# How a three-helix face meets an arginine-rich enzyme surface

## The surface the binder covers

The binder lies on a stretch of the target that mixes two characters. Leucines, valines, methionines, a phenylalanine and a tryptophan offer greasy contact, while a generous supply of arginines, plus a lysine, makes the area strongly positive. The target is a nitroreductase family deazaflavin-dependent oxidoreductase from an Actinomycetes bacterium, and the binder is an 89-residue minibinder. The structures and the binding effects described here were all computed, not measured, and any of them could be wrong.

Target sequence: MTADGTRRYIRPGSLVTRVGNPLMKMLGFAPTLAVRGRKSGAWRTTPVMPLKMGKVTYLVSPRGETDWVRNLRAAGEGELRRFTRPRAFRAAEVPPADRTRFVDAYKRRWARAGPIKQQFDKLPDPTDHPVFQLTFR

Starting binder sequence: MSAEERGRRRLLKLARAMARLFRGAENPRLRRVAREAERQERRLRRGDSSLDDIRDDLGPLFYHFFFNEDFDDEERDRYIREFLRIVRQ

Folding the sequences together gives this model.
Amino acid sequence: MTADGTRRYIRPGSLVTRVGNPLMKMLGFAPTLAVRGRKSGAWRTTPVMPLKMGKVTYLVSPRGETDWVRNLRAAGEGELRRFTRPRAFRAAEVPPADRTRFVDAYKRRWARAGPIKQQFDKLPDPTDHPVFQLTFR
Amino acid sequence: MSAEERGRRRLLKLARAMARLFRGAENPRLRRVAREAERQERRLRRGDSSLDDIRDDLGPLFYHFFFNEDFDDEERDRYIREFLRIVRQ
């Protein structure tokens, strides 16, 4: 798969995909992002892998301009939920020109392998990946 | 016992299992995983870090364990089964 730029990834239906992803969520290693939908106003949730740089938490979108990105941009706030305990935050979007260092740090932390790496391989320009700085309340 | 104490014990058990799985591994990258897991064990015993900070550091370790592209599928399944066995002890 290296000849066409596509990276190897774990096949669907393997033990790791059926066990690994749910285990990551159950152990609280992948908190749930909750943000109000920009049209409906209802809570929308998605799992996220936070980036910690020093004591500051960032969110980076490996898939680029997703619904959660657009919702967070519109709302300017949300919650990170681990188990039943939410942590509310205000979000400040990092300007596109400054994204690269956060995207590089995120890739070192989460994207050296697996599905997250594959998402970055599909969108290789670091400035295509929205970044938000979180301030917890 | 408080919810925080239960969470701490759970994370300690997970970090210990990861460390035991790869302690003494021939691959130096896997030995490094064991050392990092041991570091998180020490943080948990000291109790001077929040559990969410520990989760943020353990998460990438476990993600790369589950999605390690250097293992074939059978090798990966064996490691996952052994990890789960250690956790249940």

Helix 3 of the binder did most of the work in the starting design. Its Asp52, Asp53, Asp56 and Asp57 formed salt bridges with target residues Lys52, Arg82, Arg85 and Arg109. Further along, its Phe62, Phe66 and Phe67 covered greasy target residues, among them Val16, Leu23 and Phe29, and its Tyr63 and His64 met Trp110. Helices 1 and 4 added contacts at the edges.

## Leu27, Phe29 and the nearby basic residues

The first round was L14A, on helix 1, and it is expected to help a great deal. Leu14 had touched the target's Leu27, and the much smaller Ala14 still did. Around it, the binder's Leu11 also reached Leu27, and its His64 gained a hydrogen bond to the backbone of the target's Arg112. Perhaps the leucine's bulk had been holding the neighbors back. L14A became the running best.

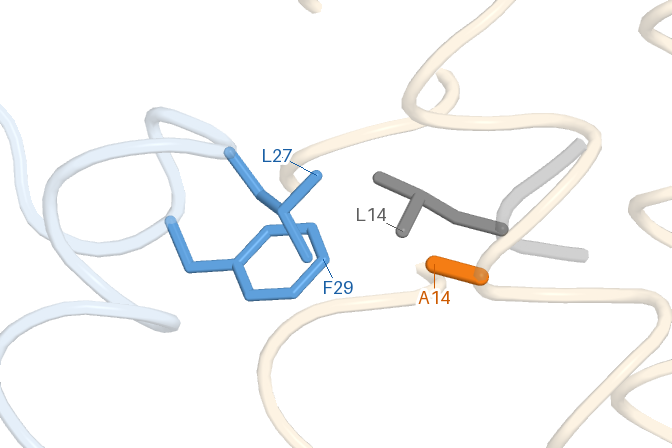
L14A on the binder, old side chain gray and new one orange, with target residues Leu27 and Phe29 in blue. Each close-up shows one of several predicted models, with close polar atoms joined by dashes; a bond that most other predictions lack is treated as absent in the text.

Next came R55F, on helix 3, which is expected to hurt badly. In the running best, Arg55 hydrogen-bonded to the backbone of Leu27 and lay against Gly28, Phe29, Arg82 and Phe83 of the target, despite sitting near the like charges of Arg82 and Arg85. Phe55 kept much of that contact and removed the charge clash, but it cannot make the hydrogen bond, and that loss may have weighed more. L14A stayed the running best.

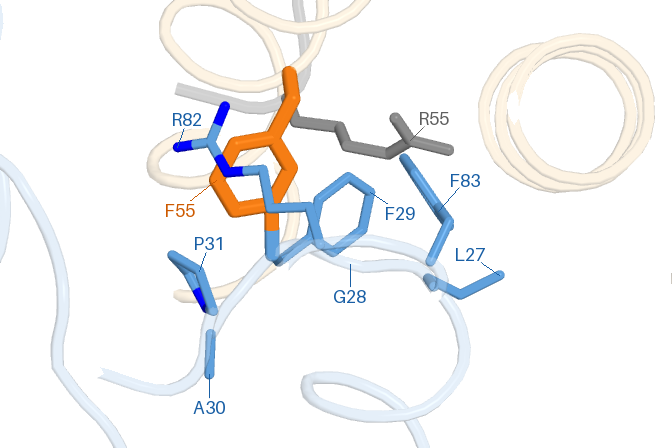
R55F on the binder, with target residues including Leu27, Phe29, Arg82 and Phe83.

The round after that was D53Y, also on helix 3, and it is expected to hurt. Asp53 had formed a salt bridge with the target's Lys52. Tyr53 still lay against that lysine, but a neutral ring cannot replace a negative charge, which probably explains the drop. The mutation was not kept.

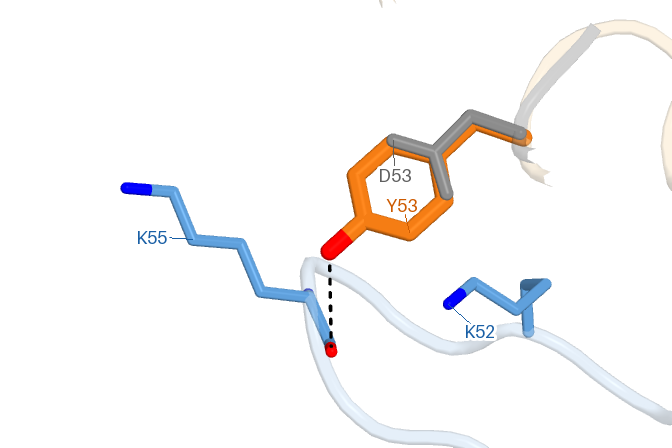
D53Y on the binder, with target residues Lys52 and Lys55.

R55W returned to position 55, and it too is expected to hurt badly. Trp55 swapped the hydrogen bond to the Leu27 backbone for one to the backbone of Phe29, and it touched Pro31, Arg82 and Phe83. Elsewhere, the binder's Asp57 lost its salt bridge with Arg109 and His64 lost its bond to Arg112. The large ring may have been accommodated only at its neighbors' expense. The running best was unchanged.

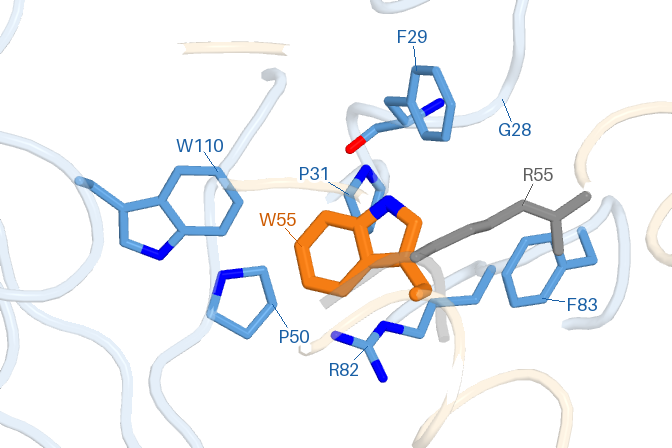
R55W on the binder, with target residues including Phe29, Pro31, Arg82 and Phe83.

## From Phe29 across to Trp110 and Arg11

R55M + P60L + H64K changed three helix 3 positions at once, and the set is expected to hurt badly. Met55 lost the backbone hydrogen bond and the contact with Phe29. Leu60 still met Arg109 and Trp110, just as Pro60 had. Lys64 held nothing steadily, whereas His64 had touched Trp110 and Arg112 and bonded to both backbones. A lysine among arginines seems a poor fit, though this round cannot separate the three mutations. None was carried forward.

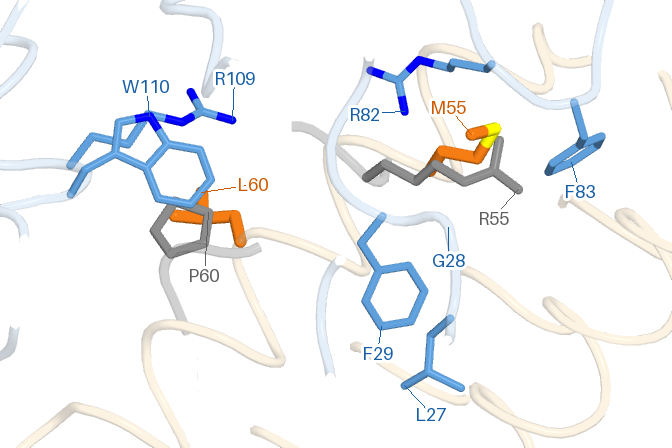
R55M and P60L on the binder, with target residues including Leu27, Phe29, Arg109 and Trp110.

R55F + H64F + F67L + R76F followed, with R76F on helix 4 and the rest on helix 3. It is expected to hurt badly. The model could not settle on a placement for this version, so there are no new contacts to read and no way to assign blame. What was put at risk is clearer: His64's bonds near Trp110, and Phe67's broad contact with Ile10, Val16 and Pro115 of the target. The running best stood.

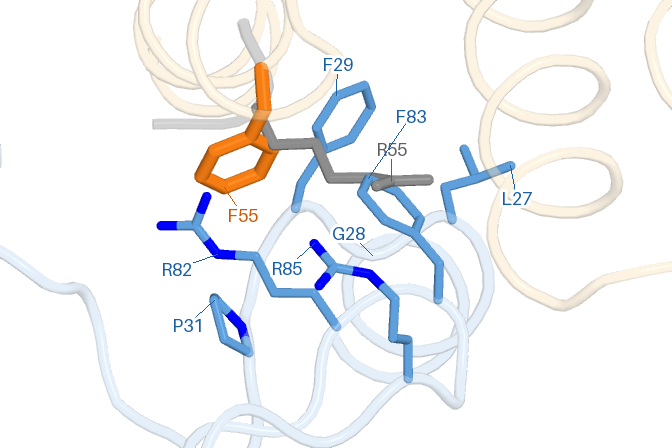
R55F on the binder, with target residues including Leu27, Phe29, Arg82 and Arg85.

D73N, on helix 4, is expected to make little difference. Asp73 had only grazed the target's Arg11, while Asn73 hydrogen-bonded to that residue's backbone. The new bond may simply have offset the loss of a negative charge beside an arginine. With no clear gain, Asp73 was retained.

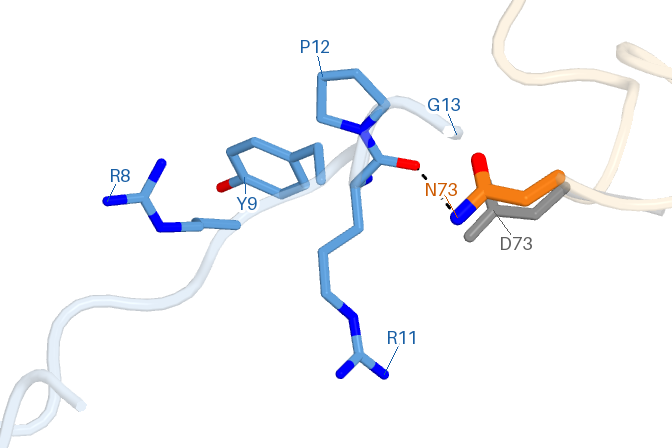
D73N on the binder, with target residues including Arg8, Tyr9 and Arg11.

P60R, alone this time, is expected to hurt badly. Pro60 had rested on Arg109 and Trp110. The arginine version gave no dependable placement, so the contacts cannot explain the result, but a positive charge brought toward Arg109 is a likely problem. Pro60 remained in the running best.

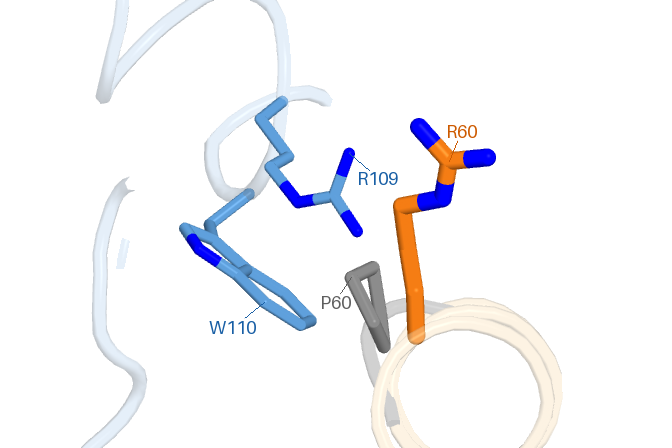
P60R on the binder, with target residues Arg109 and Trp110.

## Helix 1 and the Asn21 region

L11F, on helix 1, is expected to hurt. Leu11 had touched Leu27 and Phe29, while Phe11 met Gly28, Phe29 and Phe83. The binder's Arg6 and Arg10 picked up hydrogen bonds to the target, but Arg55 lost its bond to the Leu27 backbone. The bigger ring may have disturbed that neighboring arrangement. Leu11 was kept.

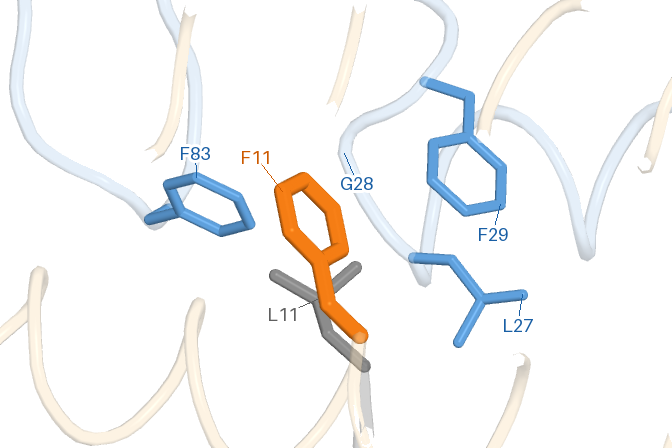
L11F on the binder, with target residues Leu27, Gly28, Phe29 and Phe83.

A14E + R55F + F66L + F67Y combined one helix 1 mutation with three on helix 3, and the combination is expected to help. Glu14 still touched Leu27. Phe55 kept Arg55's contacts with Gly28, Phe29, Arg82 and Phe83 but gave up its hydrogen bond. Leu66 held on to Gly20 and Met24 and added Val16. Tyr67 gained hydrogen bonds to both the backbone and the side chain of the target's Asn21, a plausible benefit of its hydroxyl. No single mutation can claim the gain, and all four entered the running best.

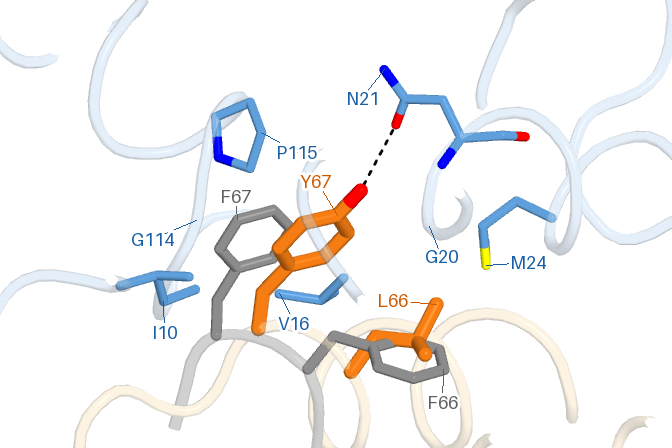
F67Y and F66L on the binder, with target residues including Val16, Gly20, Asn21 and Met24.

E14N + G59S + H64Y + Y67F was tried on that new background, and it is expected to hurt badly. Phe67 lost both bonds to Asn21, and Tyr64 lost His64's contacts and hydrogen bonds at Trp110 and Arg112. Ser59 did gain a bond to the Phe29 backbone, and Asn14 touched Phe29 in place of Leu27. The lost polar contacts probably outweighed the one gained, but the mutations were not separated. All four were dropped.

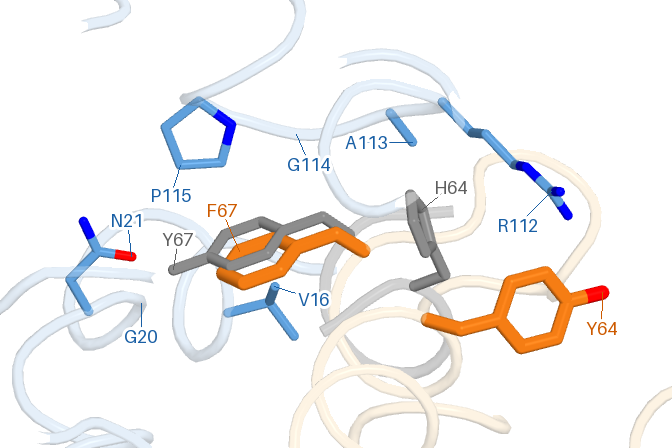
Y67F and H64Y on the binder, with target residues including Asn21, Arg112 and Pro115.

E14L put leucine back at position 14, and it is expected to hurt. Leu14 touched Phe29 where Glu14 had touched Leu27, and Phe62 gained contact with Met24. These contacts do not explain the drop. Since leucine also compared poorly with alanine here, extra greasy bulk at this site seems not to pay. Glu14 stayed.

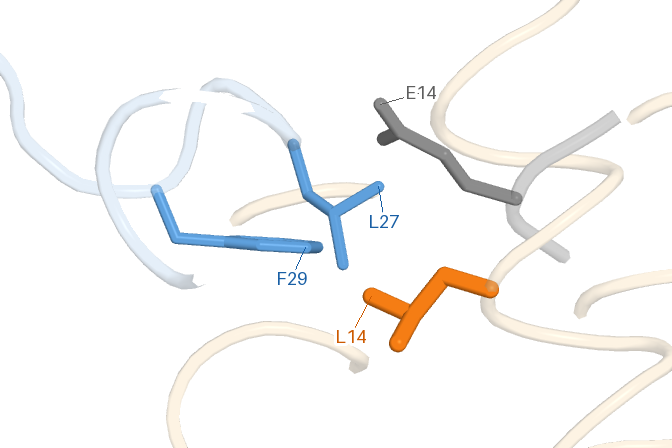
E14L on the binder, with target residues Leu27 and Phe29.

## Arg109 and the Phe83 edge

P60D + E69R + R76H is expected to hurt badly. Asp60 kept Pro60's contacts and even added a salt bridge with Arg109. Arg69, in the loop after helix 3, held nothing steadily where Glu69 had brushed Arg8 and Gln118, and His76 lost contact with Ile10. Placing a positive charge near Arg8 may have been part of the trouble, but the contacts do not account for the size of the fall. The running best was unchanged.

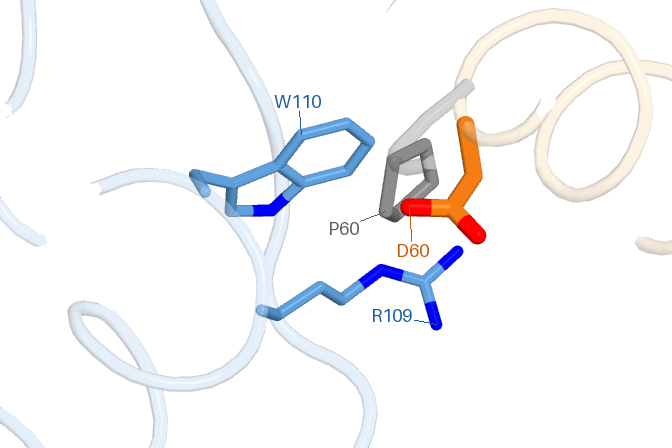
P60D on the binder, with target residues Arg109 and Trp110.

A3E + G7N + V33I put two mutations on helix 1 and one on helix 2, and together they are expected to help. Glu3 hydrogen-bonded to the target's Thr84, which Ala3 had only grazed, and Asn7 settled against Phe83. Residue 33 touched nothing before or after. His64 did lose its bond to the Arg112 backbone. Longer polar side chains at the edge of helix 1 may account for the gain, though the three were not tested apart. All became part of the running best.

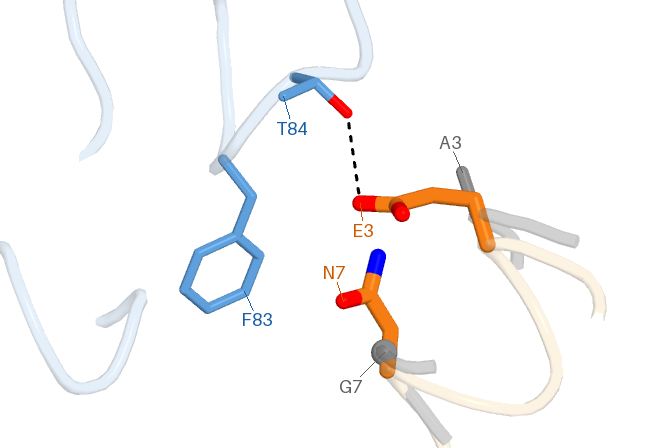
A3E and G7N on the binder, with target residues Phe83 and Thr84.

## Leu23 to Trp110, under the middle of helix 3

F62Y is expected to hurt. Both Phe62 and Tyr62 touched Leu23, Leu27 and Phe29, and the tyrosine gained no hydrogen bond to the target. A hydroxyl left unsatisfied among greasy residues is a reasonable explanation. Phe62 was kept.

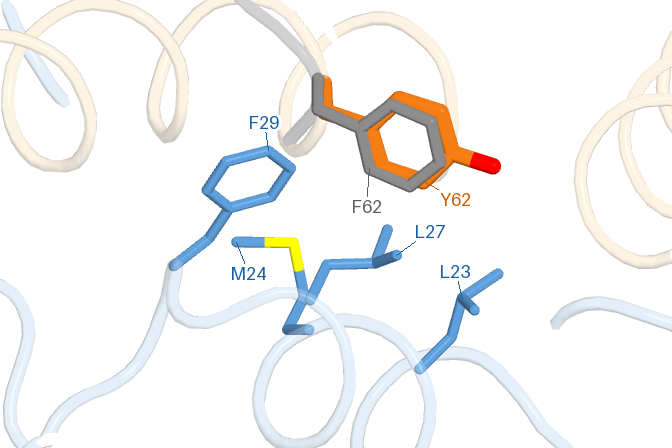
F62Y on the binder, with target residues Leu23, Met24, Leu27 and Phe29.

E14W + D52Q + F62N + Y63V is expected to hurt badly, and the binder shifted on the target. Gln52 lost the salt bridges Asp52 had made with Arg82, Arg85 and Arg87. Asn62 gave up its greasy contacts for a bond to the Phe29 backbone, and Val63 left Trp110 and Ile116 for Pro47 and Met49. Losing both charge and aromatic contact may have loosened the original placement, but no one mutation can be blamed. The running best stood.

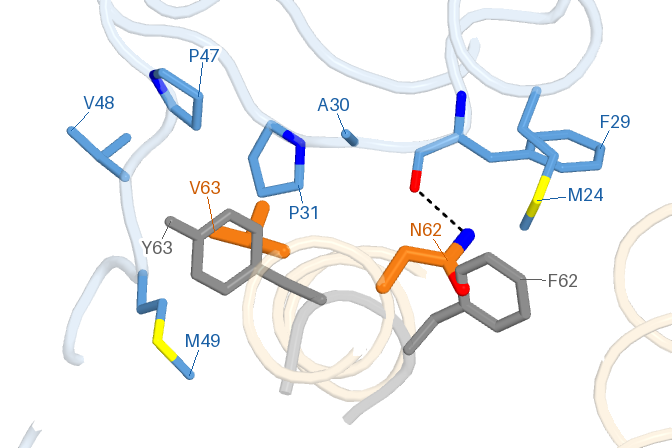
Y63V and F62N, with the old binder laid onto the new pose, and target residues including Met24, Phe29, Pro47 and Met49.

H64F + Y67F + F83Y is also expected to hurt badly, again with a shift in placement. Phe64 lost His64's contacts with Trp110 and Arg112, and Phe67 lost the bonds to Asn21. On helix 4, Tyr83 moved from Leu27 to Phe29. Removing polar groups that had partners probably contributed, though the shares are unknown. None of the three was kept.

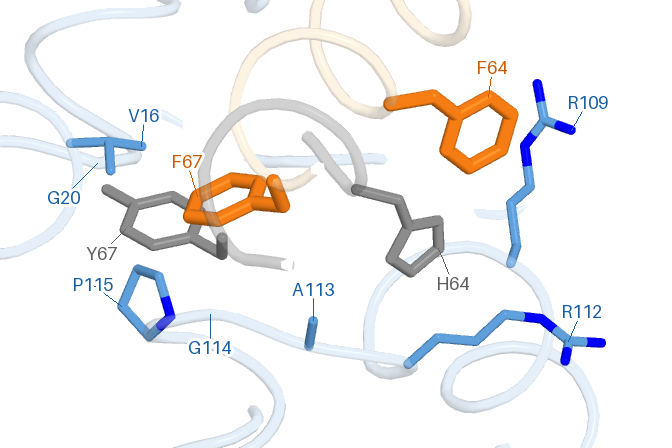
Y67F and H64F on the binder, with target residues including Asn-free neighbors Val16, Gly20, Arg109 and Arg112.

## The complete interface

The best design overall is therefore the one reached with A3E + G7N + V33I. It differs from the start by those three mutations plus L14E, R55F, F66L and F67Y, and it is expected to bind far better than the starting design.

Final binder sequence: MSEEERNRRRLLKEARAMARLFRGAENPRLRRIAREAERQERRLRRGDSSLDDIFDDLGPLFYHFLYNEDFDDEERDRYIREFLRIVRQ

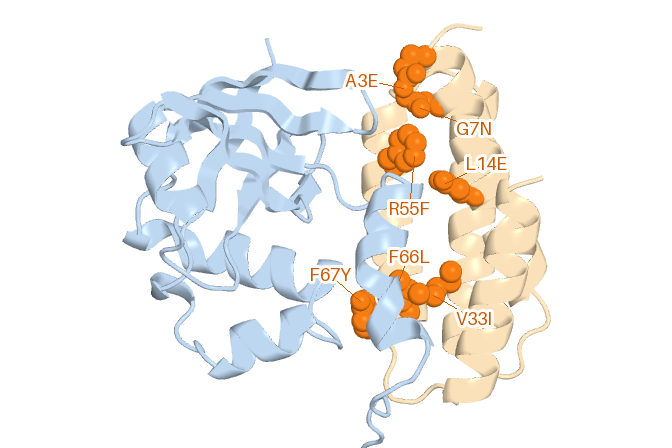
The whole final complex, target pale blue and binder pale orange, with the side chains that differ from the start shown as orange spheres.

## What this target wants from a binder

The predictions favor negative charge opposite the target's basic residues. Asp53 has the clearest support, since replacing it alone was expected to hurt. Asp52, Asp56 and Asp57 make similar salt bridges, but Asp52 was changed only within a group and the other two never were. Adding positive charge looks risky: arginine at 60 was expected to hurt badly by itself, and Pro60 is the safest choice there.

Beneath the middle of helix 3, the predictions favor a purely greasy ring at 62 and tyrosine at 67, where it can bond to Asn21. The case for Tyr67, like that for Tyr63 and His64 near Trp110, rests on grouped mutations.

Position 55 depends on its surroundings. Phenylalanine was expected to hurt badly when introduced alone, yet it belongs to the best design alongside other changes. On helix 1, the predictions favor leucine over phenylalanine at 11, and alanine or glutamate over leucine at 14. Glu3 and Asn7 look useful as a pair near Thr84 and Phe83. At 73, aspartate and asparagine seem interchangeable.

The things to avoid are extra bulk where a small or polar side chain already fits, a hydroxyl with no partner among greasy residues, and the loss of a charge or hydrogen bond that already has one.